Client: My target is the acyl carrier protein from Fructilactobacillus: MDDKKVFLSVVQTVCNQFNVDAALVSPKTDFNKDLGADFVDLAKFIVEIEDEFGDVIPNDAAERIQTVNDLVNVIVESTNKKRKK

My starting nanobody, numbered sequentially along the chain, is: EVQLVESGGGLVQAGGSLRLSCAASGFTSPIKVMGWYRQAPGKQRVVVASIIGEGITLYPDSVKGRFTISRDNAKNTVYLQMNSLKPEDTAVYYCAKPDDDTIGKFHWGQGTQVTVSS

Co-folded model of the target and the binder:
């Protein structure tokens, strides 16, 4: 999966879920500090991501997702692993 | 409509355990996200656990390792197992489900009091 395509899809979901302008979202955007998401808000966001990408968020990775880039990396790694050579 | 009913609160000594239950009813689609919040006197309501489906759970550092959220889909019930309780865990505990359509809107239970004595 192309990192840039994953990033753009994640940004669109952020804009929809948090009502923010795409110009204000970057790889360093923090879900809690910048968007005000608590763990239930993040859980809802993860549901929307998995509706789009499939089951791409490992249980042990979810609590370590702090920024948009953290999520993009998790998705890209998971989709590359499932595609397997 | 969604109704959430908490139970299992009470008075417990520090170091003790309680198990909270949240019975959910009135939903029209499978519930994917549930959470537990607490509100201490004079404080804002804060999240202490969330669960996605039956697998992904999230906890703040203040309760990680002590609290466990789980669910039983056959009974439409979500649980919060609270171990190693401390006086600072004293609060009204609320079960919550985020609204499927409205950003920031939640469905709440009535709350159950948990009091931890030293």
């Amino acid at each position: 999966m192309d990192d840039k395509k994953v990033f753009l899809s994640v940004v669109q979901t952020v804009c929809n879920q948090f009502n923010v302008d795409a110009a204000l979202v970057s790889p360093k955007t923090d879900f809690n500090k910048d968007l005000g998401a608590d763990f239930v808000d993040l859980a809802k966001f993860i549901v929307e991501i998995e509706d789009e990408f499939g089951d791409v968020i490992p249980n042990d990775a979810a609590e370590r997702i702090q920024t948009v880039n953290d999520l993009v990396n998790v998705i890209v790694e998971s989709t590359n692993k499932k595609r397997k050579k | 409509e969604v109704q959430l009913v908490e139970s299992g609160g009470g008075l417990v000594q520090a170091g003790g355990s309680l198990r909270l239950s949240c019975a959910a009813s009135g939903f029209t689609s499978p519930i994917k996200v549930m959470g537990w919040y607490r509100q201490a006197p004079g404080k804002q309501r804060v999240v202490v656990a969330s669960i996605i489906g039956e697998g992904i759970t999230l906890y703040p550092d203040s309760v990680k390792g002590r609290f466990t959220i789980s669910r039983d889909n056959a009974k439409n019930t979500v649980y919060l197992q609270m171990n190693s309780l401390k006086p600072e865990d004293t609060a009204v505990y609320y079960c919550a489900k985020p609204d499927d359509d409205t950003i920031g809107k939640f469905h709440w239970g009535q709350g159950t009091q948990v009091t931890v004595s030293s």

Consultant: The structures and binding changes I describe are all predictions, not measurements.

Client: I'm considering ordering V33I/S50E/I52W. Does it bind better or worse than the starting design?

Consultant: Far worse, by prediction, with no reliable complex. In the parent, binder V33 and I52 rest against target A43, and binder S50 hydrogen-bonds to the backbone of target F39. Larger side chains may crowd this helix, but no single mutation can be blamed.

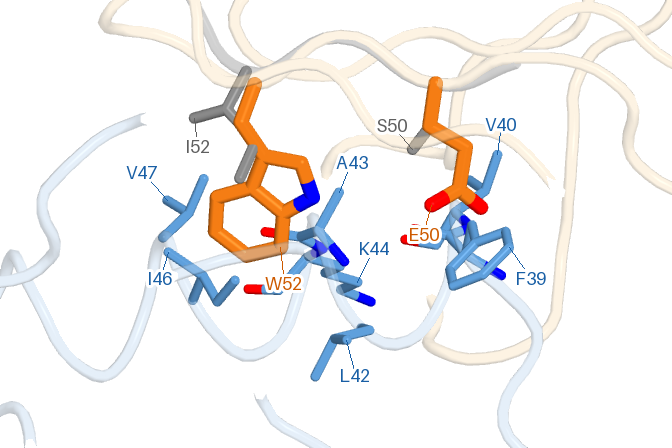
I52W and S50E are overlaid on the parent's pose near target F39, A43 and I46, with old side chains gray, new ones orange and target residues blue. Each close-up shows one of several predicted models, with close polar atoms joined by dashes; only those that persist from model to model count as bonds in the text.

Client: Does S50N/I52Y/L58I reduce affinity?

Consultant: Yes, predicted affinity falls sharply, and the binder's placement is uncertain. The parent's L58 nestles among target F39, L42, A62 and E63. Reshaping it together with two other contact residues may spoil the fit.

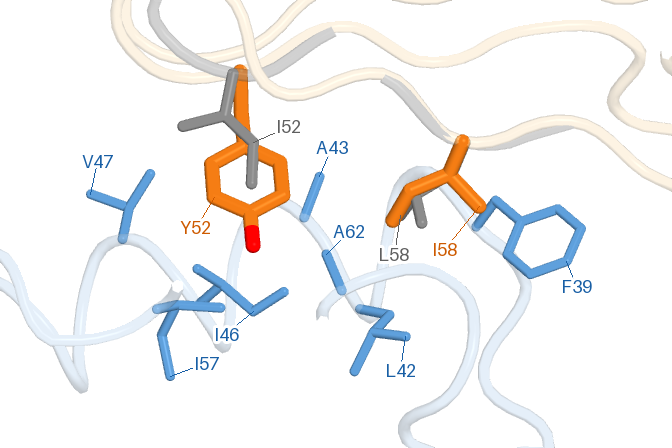
L58I and I52Y are overlaid on the parent's pose near target F39, L42 and I46.

Client: Might D101R bind more poorly?

Consultant: No, similar binding is expected. Neither side chain holds on to the target. Elsewhere, binder K64 loses its salt bridge to target E63, and binder D99 its backbone hydrogen bond to target K44, apparently at little cost. The parent stays.

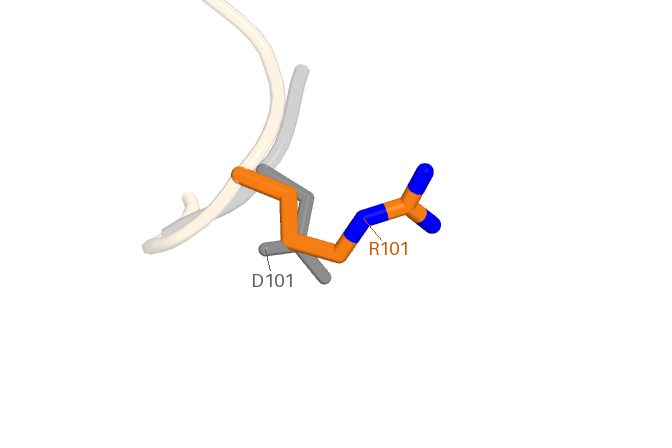
D101R is shown with no target residue close enough to draw.

Client: Would G53N bind better or worse?

Consultant: Better; predicted binding improves, and this becomes the parent. Neither glycine nor asparagine at this CDR2 position makes a lasting target contact here, so the contacts don't explain the gain.

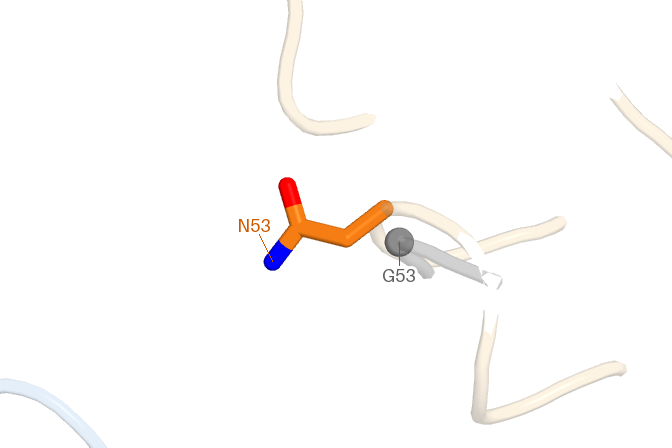
G53N is shown with no target residue in drawing range.

Client: Does T102A lower affinity?

Consultant: No, modelled affinity seems steady, so the parent is unchanged. The CDR3 threonine has no stable contact to lose, and alanine only grazes target K44.

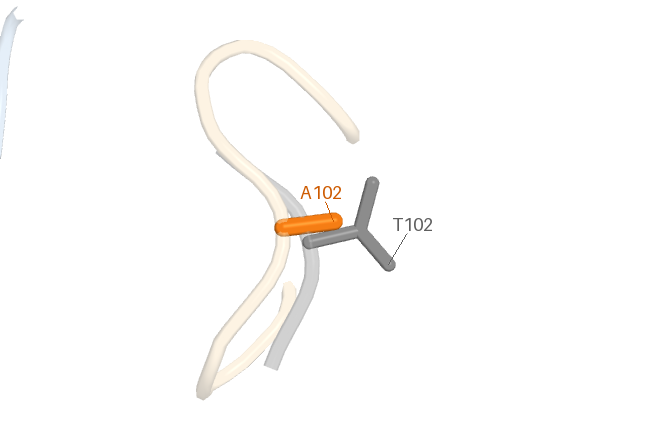
T102A is shown with no target residue near enough to include.

Client: Should I expect poorer binding from I52Y/I56M/L58I?

Consultant: No, predicted binding is similar, and the parent stays. Binder Y52 adds target V47 to its contacts with A43 and I46, while binder M56 trades target I57 for P58. However, binder I58 keeps only target F39, and binder K32 loses its salt bridge to target D51. Gains and losses may cancel.

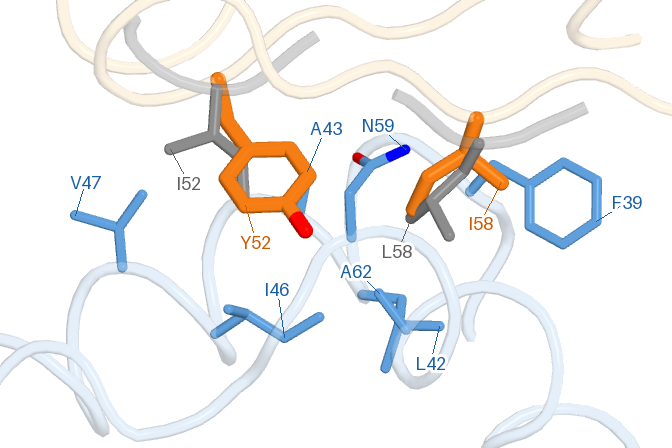
L58I and I52Y appear with target F39, A43, I46 and V47.

Client: Is I56K a better or worse one to order?

Consultant: Neither; it is predicted to bind about the same and isn't kept. Lysine preserves isoleucine's packing against target I57 and N59, adding salt bridges to target E50 and D55 and a hydrogen bond to the I57 backbone. The cost of stripping water from those charges may offset their attraction.

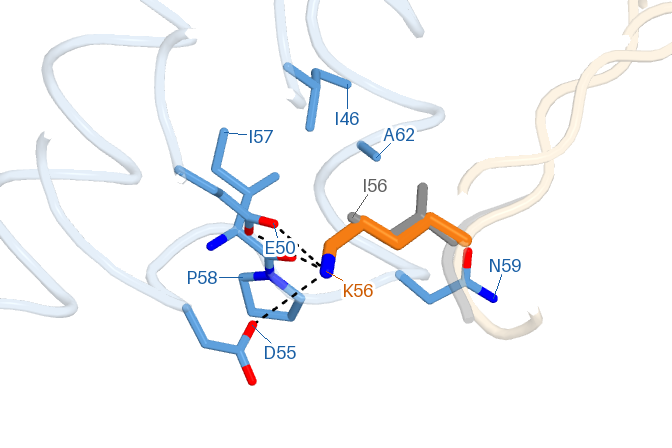
I56K appears with target E50, D55, I57 and N59.

Client: Does I52V/P98A/D100Y reduce affinity?

Consultant: Yes, computed affinity decreases. Binder V52 no longer reaches target I46, binder A98 loses target V40, and binder Y100 gives up a faint contact with target K44. Thinner hydrophobic packing is a plausible cause, though this round doesn't separate the mutations.

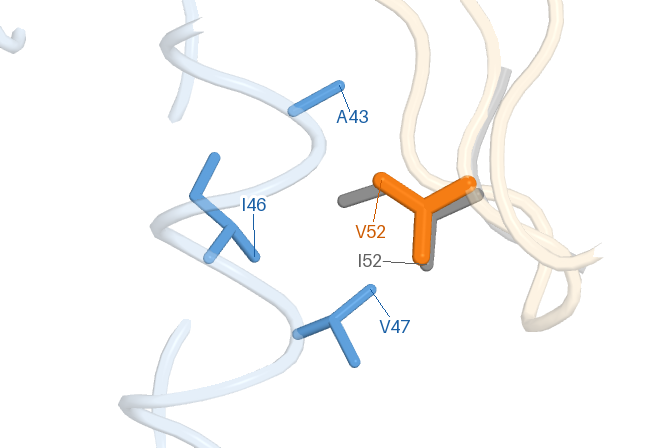
I52V appears with target A43, I46 and V47.

Client: Might V33Y bind less well?

Consultant: Yes, much poorer binding is expected, and no dependable bound arrangement emerges. The CDR1 valine lies against target A43, where the helix probably leaves too little room for an aromatic ring.

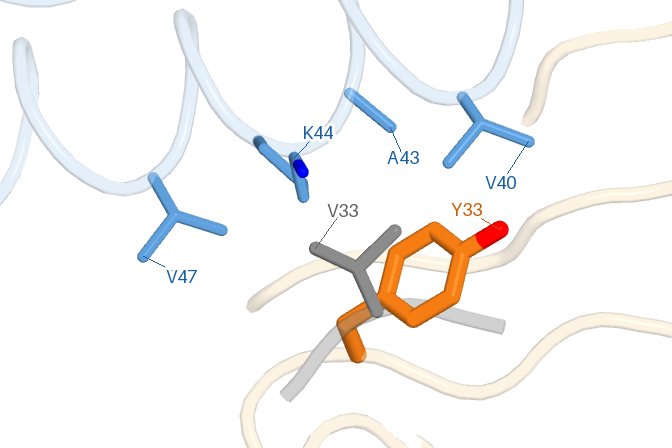
V33Y appears with target V40, A43, K44 and V47.

Client: How does K32V/L58T/I103Q compare with the parent?

Consultant: Far worse; predicted binding drops steeply, and the new contacts can't be trusted. Valine cannot keep binder K32's salt bridge to target D51, threonine offers target F39 less hydrophobic surface, and glutamine replaces the isoleucine against target Q17. Any of these could contribute.

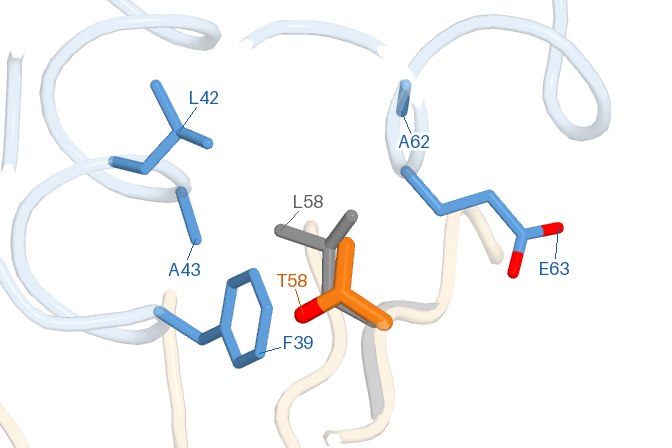
L58T is overlaid on the parent's pose near target F39, L42, A62 and E63.

Client: Does G35E cost affinity?

Consultant: No, predicted affinity holds steady, and the parent stays. Glutamate leans on target V40, which glycine only brushes, but binder Y37 loses its contacts with target D38 and V40. Binder E54 also approaches the like charge of target D55. It looks like an even trade.

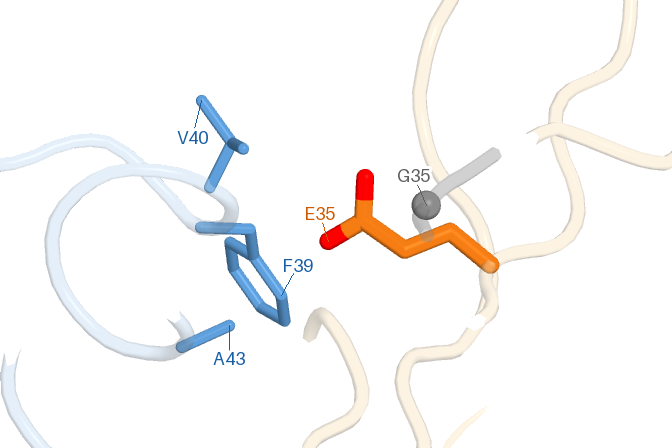
G35E appears with target F39, V40 and A43.

Client: Would you expect I52W/D100E/I103N to bind more poorly?

Consultant: Yes, far poorer binding is predicted, without a credible complex. Tryptophan may be too bulky for isoleucine's place against target A43 and I46, as in the first round. But asparagine could also disturb packing on target Q17, so the cause is unresolved.

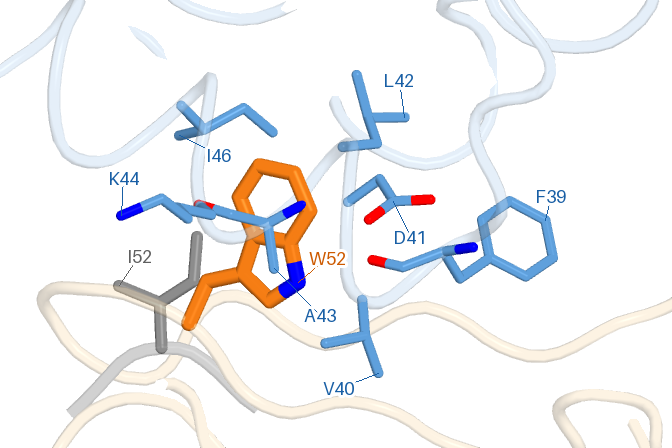
I52W is overlaid on the parent's pose near target F39, A43 and I46.

Client: If I order V33N, is binding better or worse?

Consultant: Much worse in the prediction, which leaves the binder's position unsettled. Asparagine is close to valine in size, but polar. Taken with V33Y, this suggests that the spot facing target A43 needs something both compact and nonpolar.

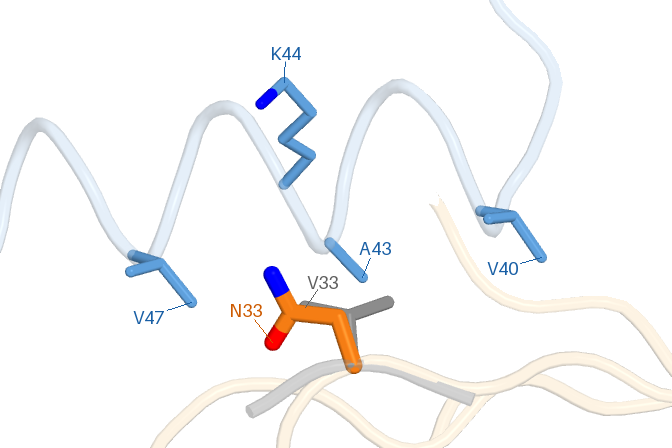
V33N is overlaid on the parent's pose near target A43, K44 and V47.

Client: Does L58V/D100E/I103A weaken affinity?

Consultant: Yes, computed affinity falls greatly, with no trustworthy structure of the pair. Shortening binder L58 and I103 presumably removes packing around target F39 and Q17 respectively, though neither effect is isolated from the other or from D100E.

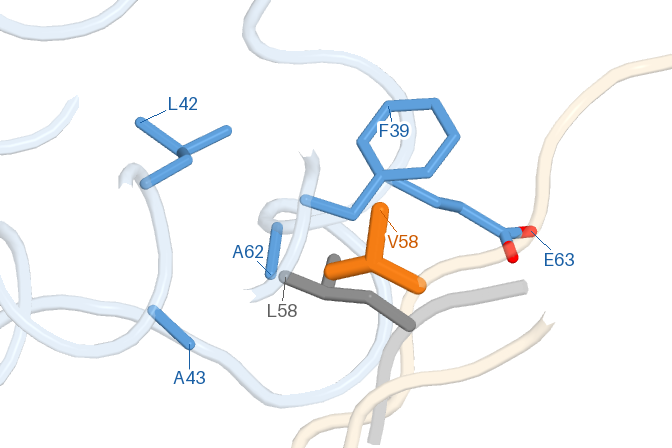
L58V appears with target F39, L42, A62 and E63.

Client: Might K32H/Y59V/P98L be a poorer binder?

Consultant: Yes, poorer binding is expected. Binder H32 still touches target V47 but lacks the salt bridge to D51. Binder L98 loses target V40, and binder Y37 lets go of target D38. A new backbone hydrogen bond from binder V59 to target E63 apparently doesn't compensate.

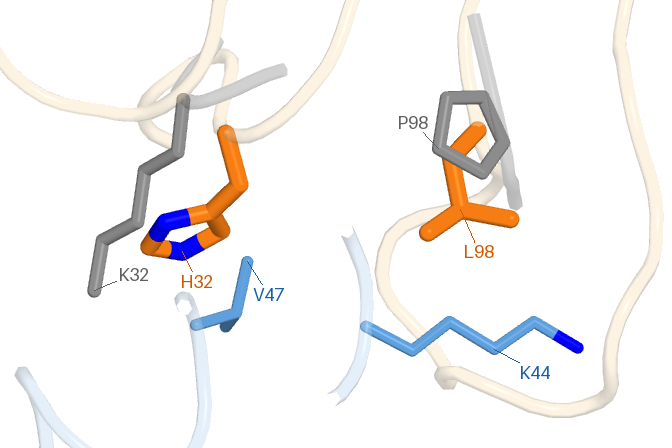
P98L and K32H appear near target K44 and V47, with the parent overlaid on the new pose.

Client: Does I52F/I56K/D99G bind better or worse than the parent?

Consultant: Far better, as predicted, and it becomes the parent, retaining G53N. Binder F52 covers target V47 as well as A43 and I46. Binder K56 forms salt bridges with target E50 and D55, and binder G99 makes a backbone hydrogen bond to target K44, which aspartate only skimmed. Binder N53 and T57 also gain hydrogen bonds to target E50 and N59 respectively. Since I56K alone changes little, the gain probably needs one or both of the other mutations.

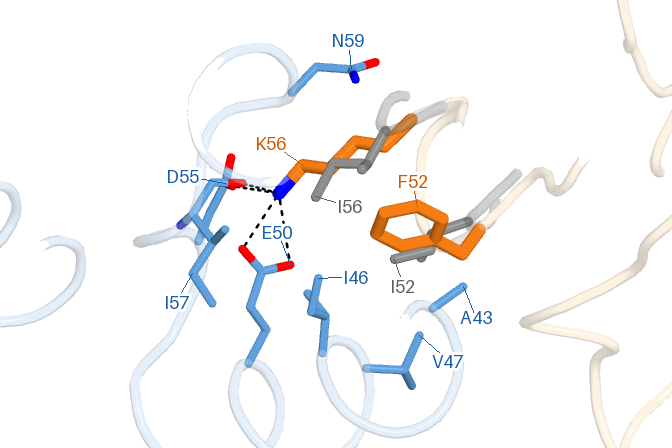
I56K and I52F appear with target A43, I46, V47, E50 and D55.

Client: Does L58S reduce affinity?

Consultant: Yes, predicted affinity drops heavily. Leucine spans target F39, A62 and E63, whereas serine reaches only F39, and binder S50 loses its hydrogen bond to that residue's backbone. Hydrophobic bulk seems important here: the threonine and valine variants also fare badly, while isoleucine is tolerated in one of its two combinations.

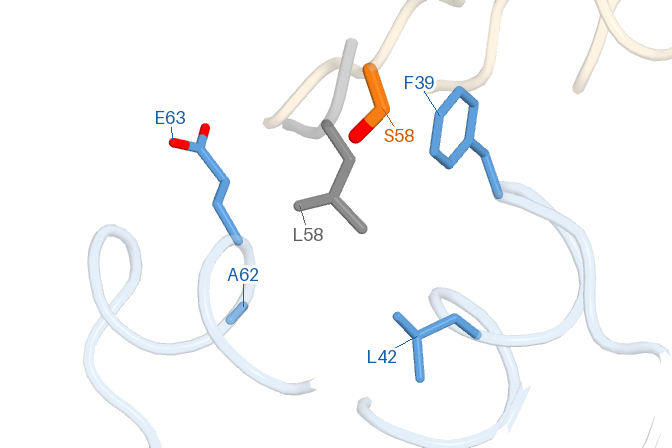
L58S appears with target F39, L42, A62 and E63.

Client: Might T102A/K105P/F106K bind more poorly?

Consultant: No, it is expected to bind better, and these mutations are kept. Binder K106 retains phenylalanine's packing against target V40 and adds salt bridges to target D38 and D41. Binder A102 touches target Q17 as threonine does, and binder position 105 has no persistent contact either way. The new charge pairing is the likeliest explanation, but F106K is never tried alone.

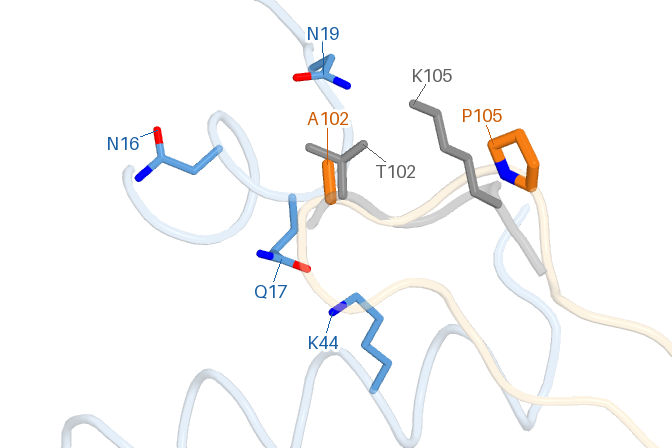
T102A and K105P appear with target N16, Q17, N19 and K44.

Client: Which design comes out best overall?

Consultant: The one carrying I52F/G53N/I56K/D99G/T102A/K105P/F106K, which has a confidently modelled interface and is predicted to bind far better than the start: EVQLVESGGGLVQAGGSLRLSCAASGFTSPIKVMGWYRQAPGKQRVVVASIFNEGKTLYPDSVKGRFTISRDNAKNTVYLQMNSLKPEDTAVYYCAKPGDDAIGPKHWGQGTQVTVSS

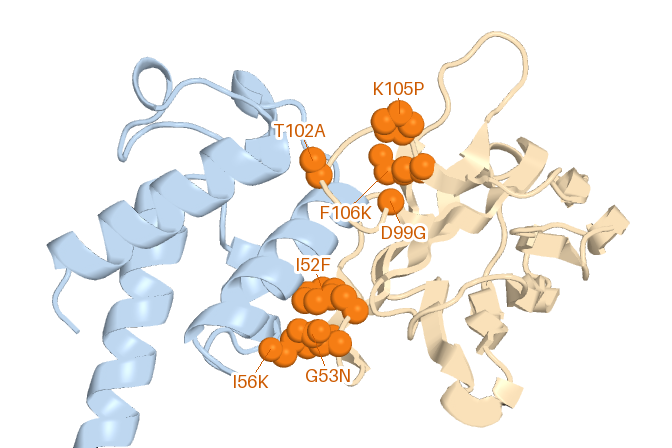
The whole final complex shows the target in pale blue and the binder in pale orange, with side chains that differ from the start as orange spheres.

Client: So what does this target want from a binder?

Consultant: The predictions favor close hydrophobic packing along the target helix from F39 to V47. On the binder, that means a compact valine at 33, leucine at 58, proline at 98 and, in the best combination, phenylalanine at 52. Binder Y37 and S50 add hydrogen bonds to target D38 and the F39 backbone, while binder I103 and the CDR3 backbone engage target Q17 and K44.

Around that core, they favor lysines facing acidic residues: binder K32 at target D51, binder K56 at target E50 and D55, and binder K106 at target D38 and D41, although added salt bridges alone don't guarantee a gain. Asparagine is preferred to glycine at binder 53.

They argue against bulky or polar residues at binder 33 and small or polar ones at 58. Less certainly, since the evidence comes from combined mutations, they also disfavor tryptophan at binder 52 and replacing binder K32, S50, P98 or I103.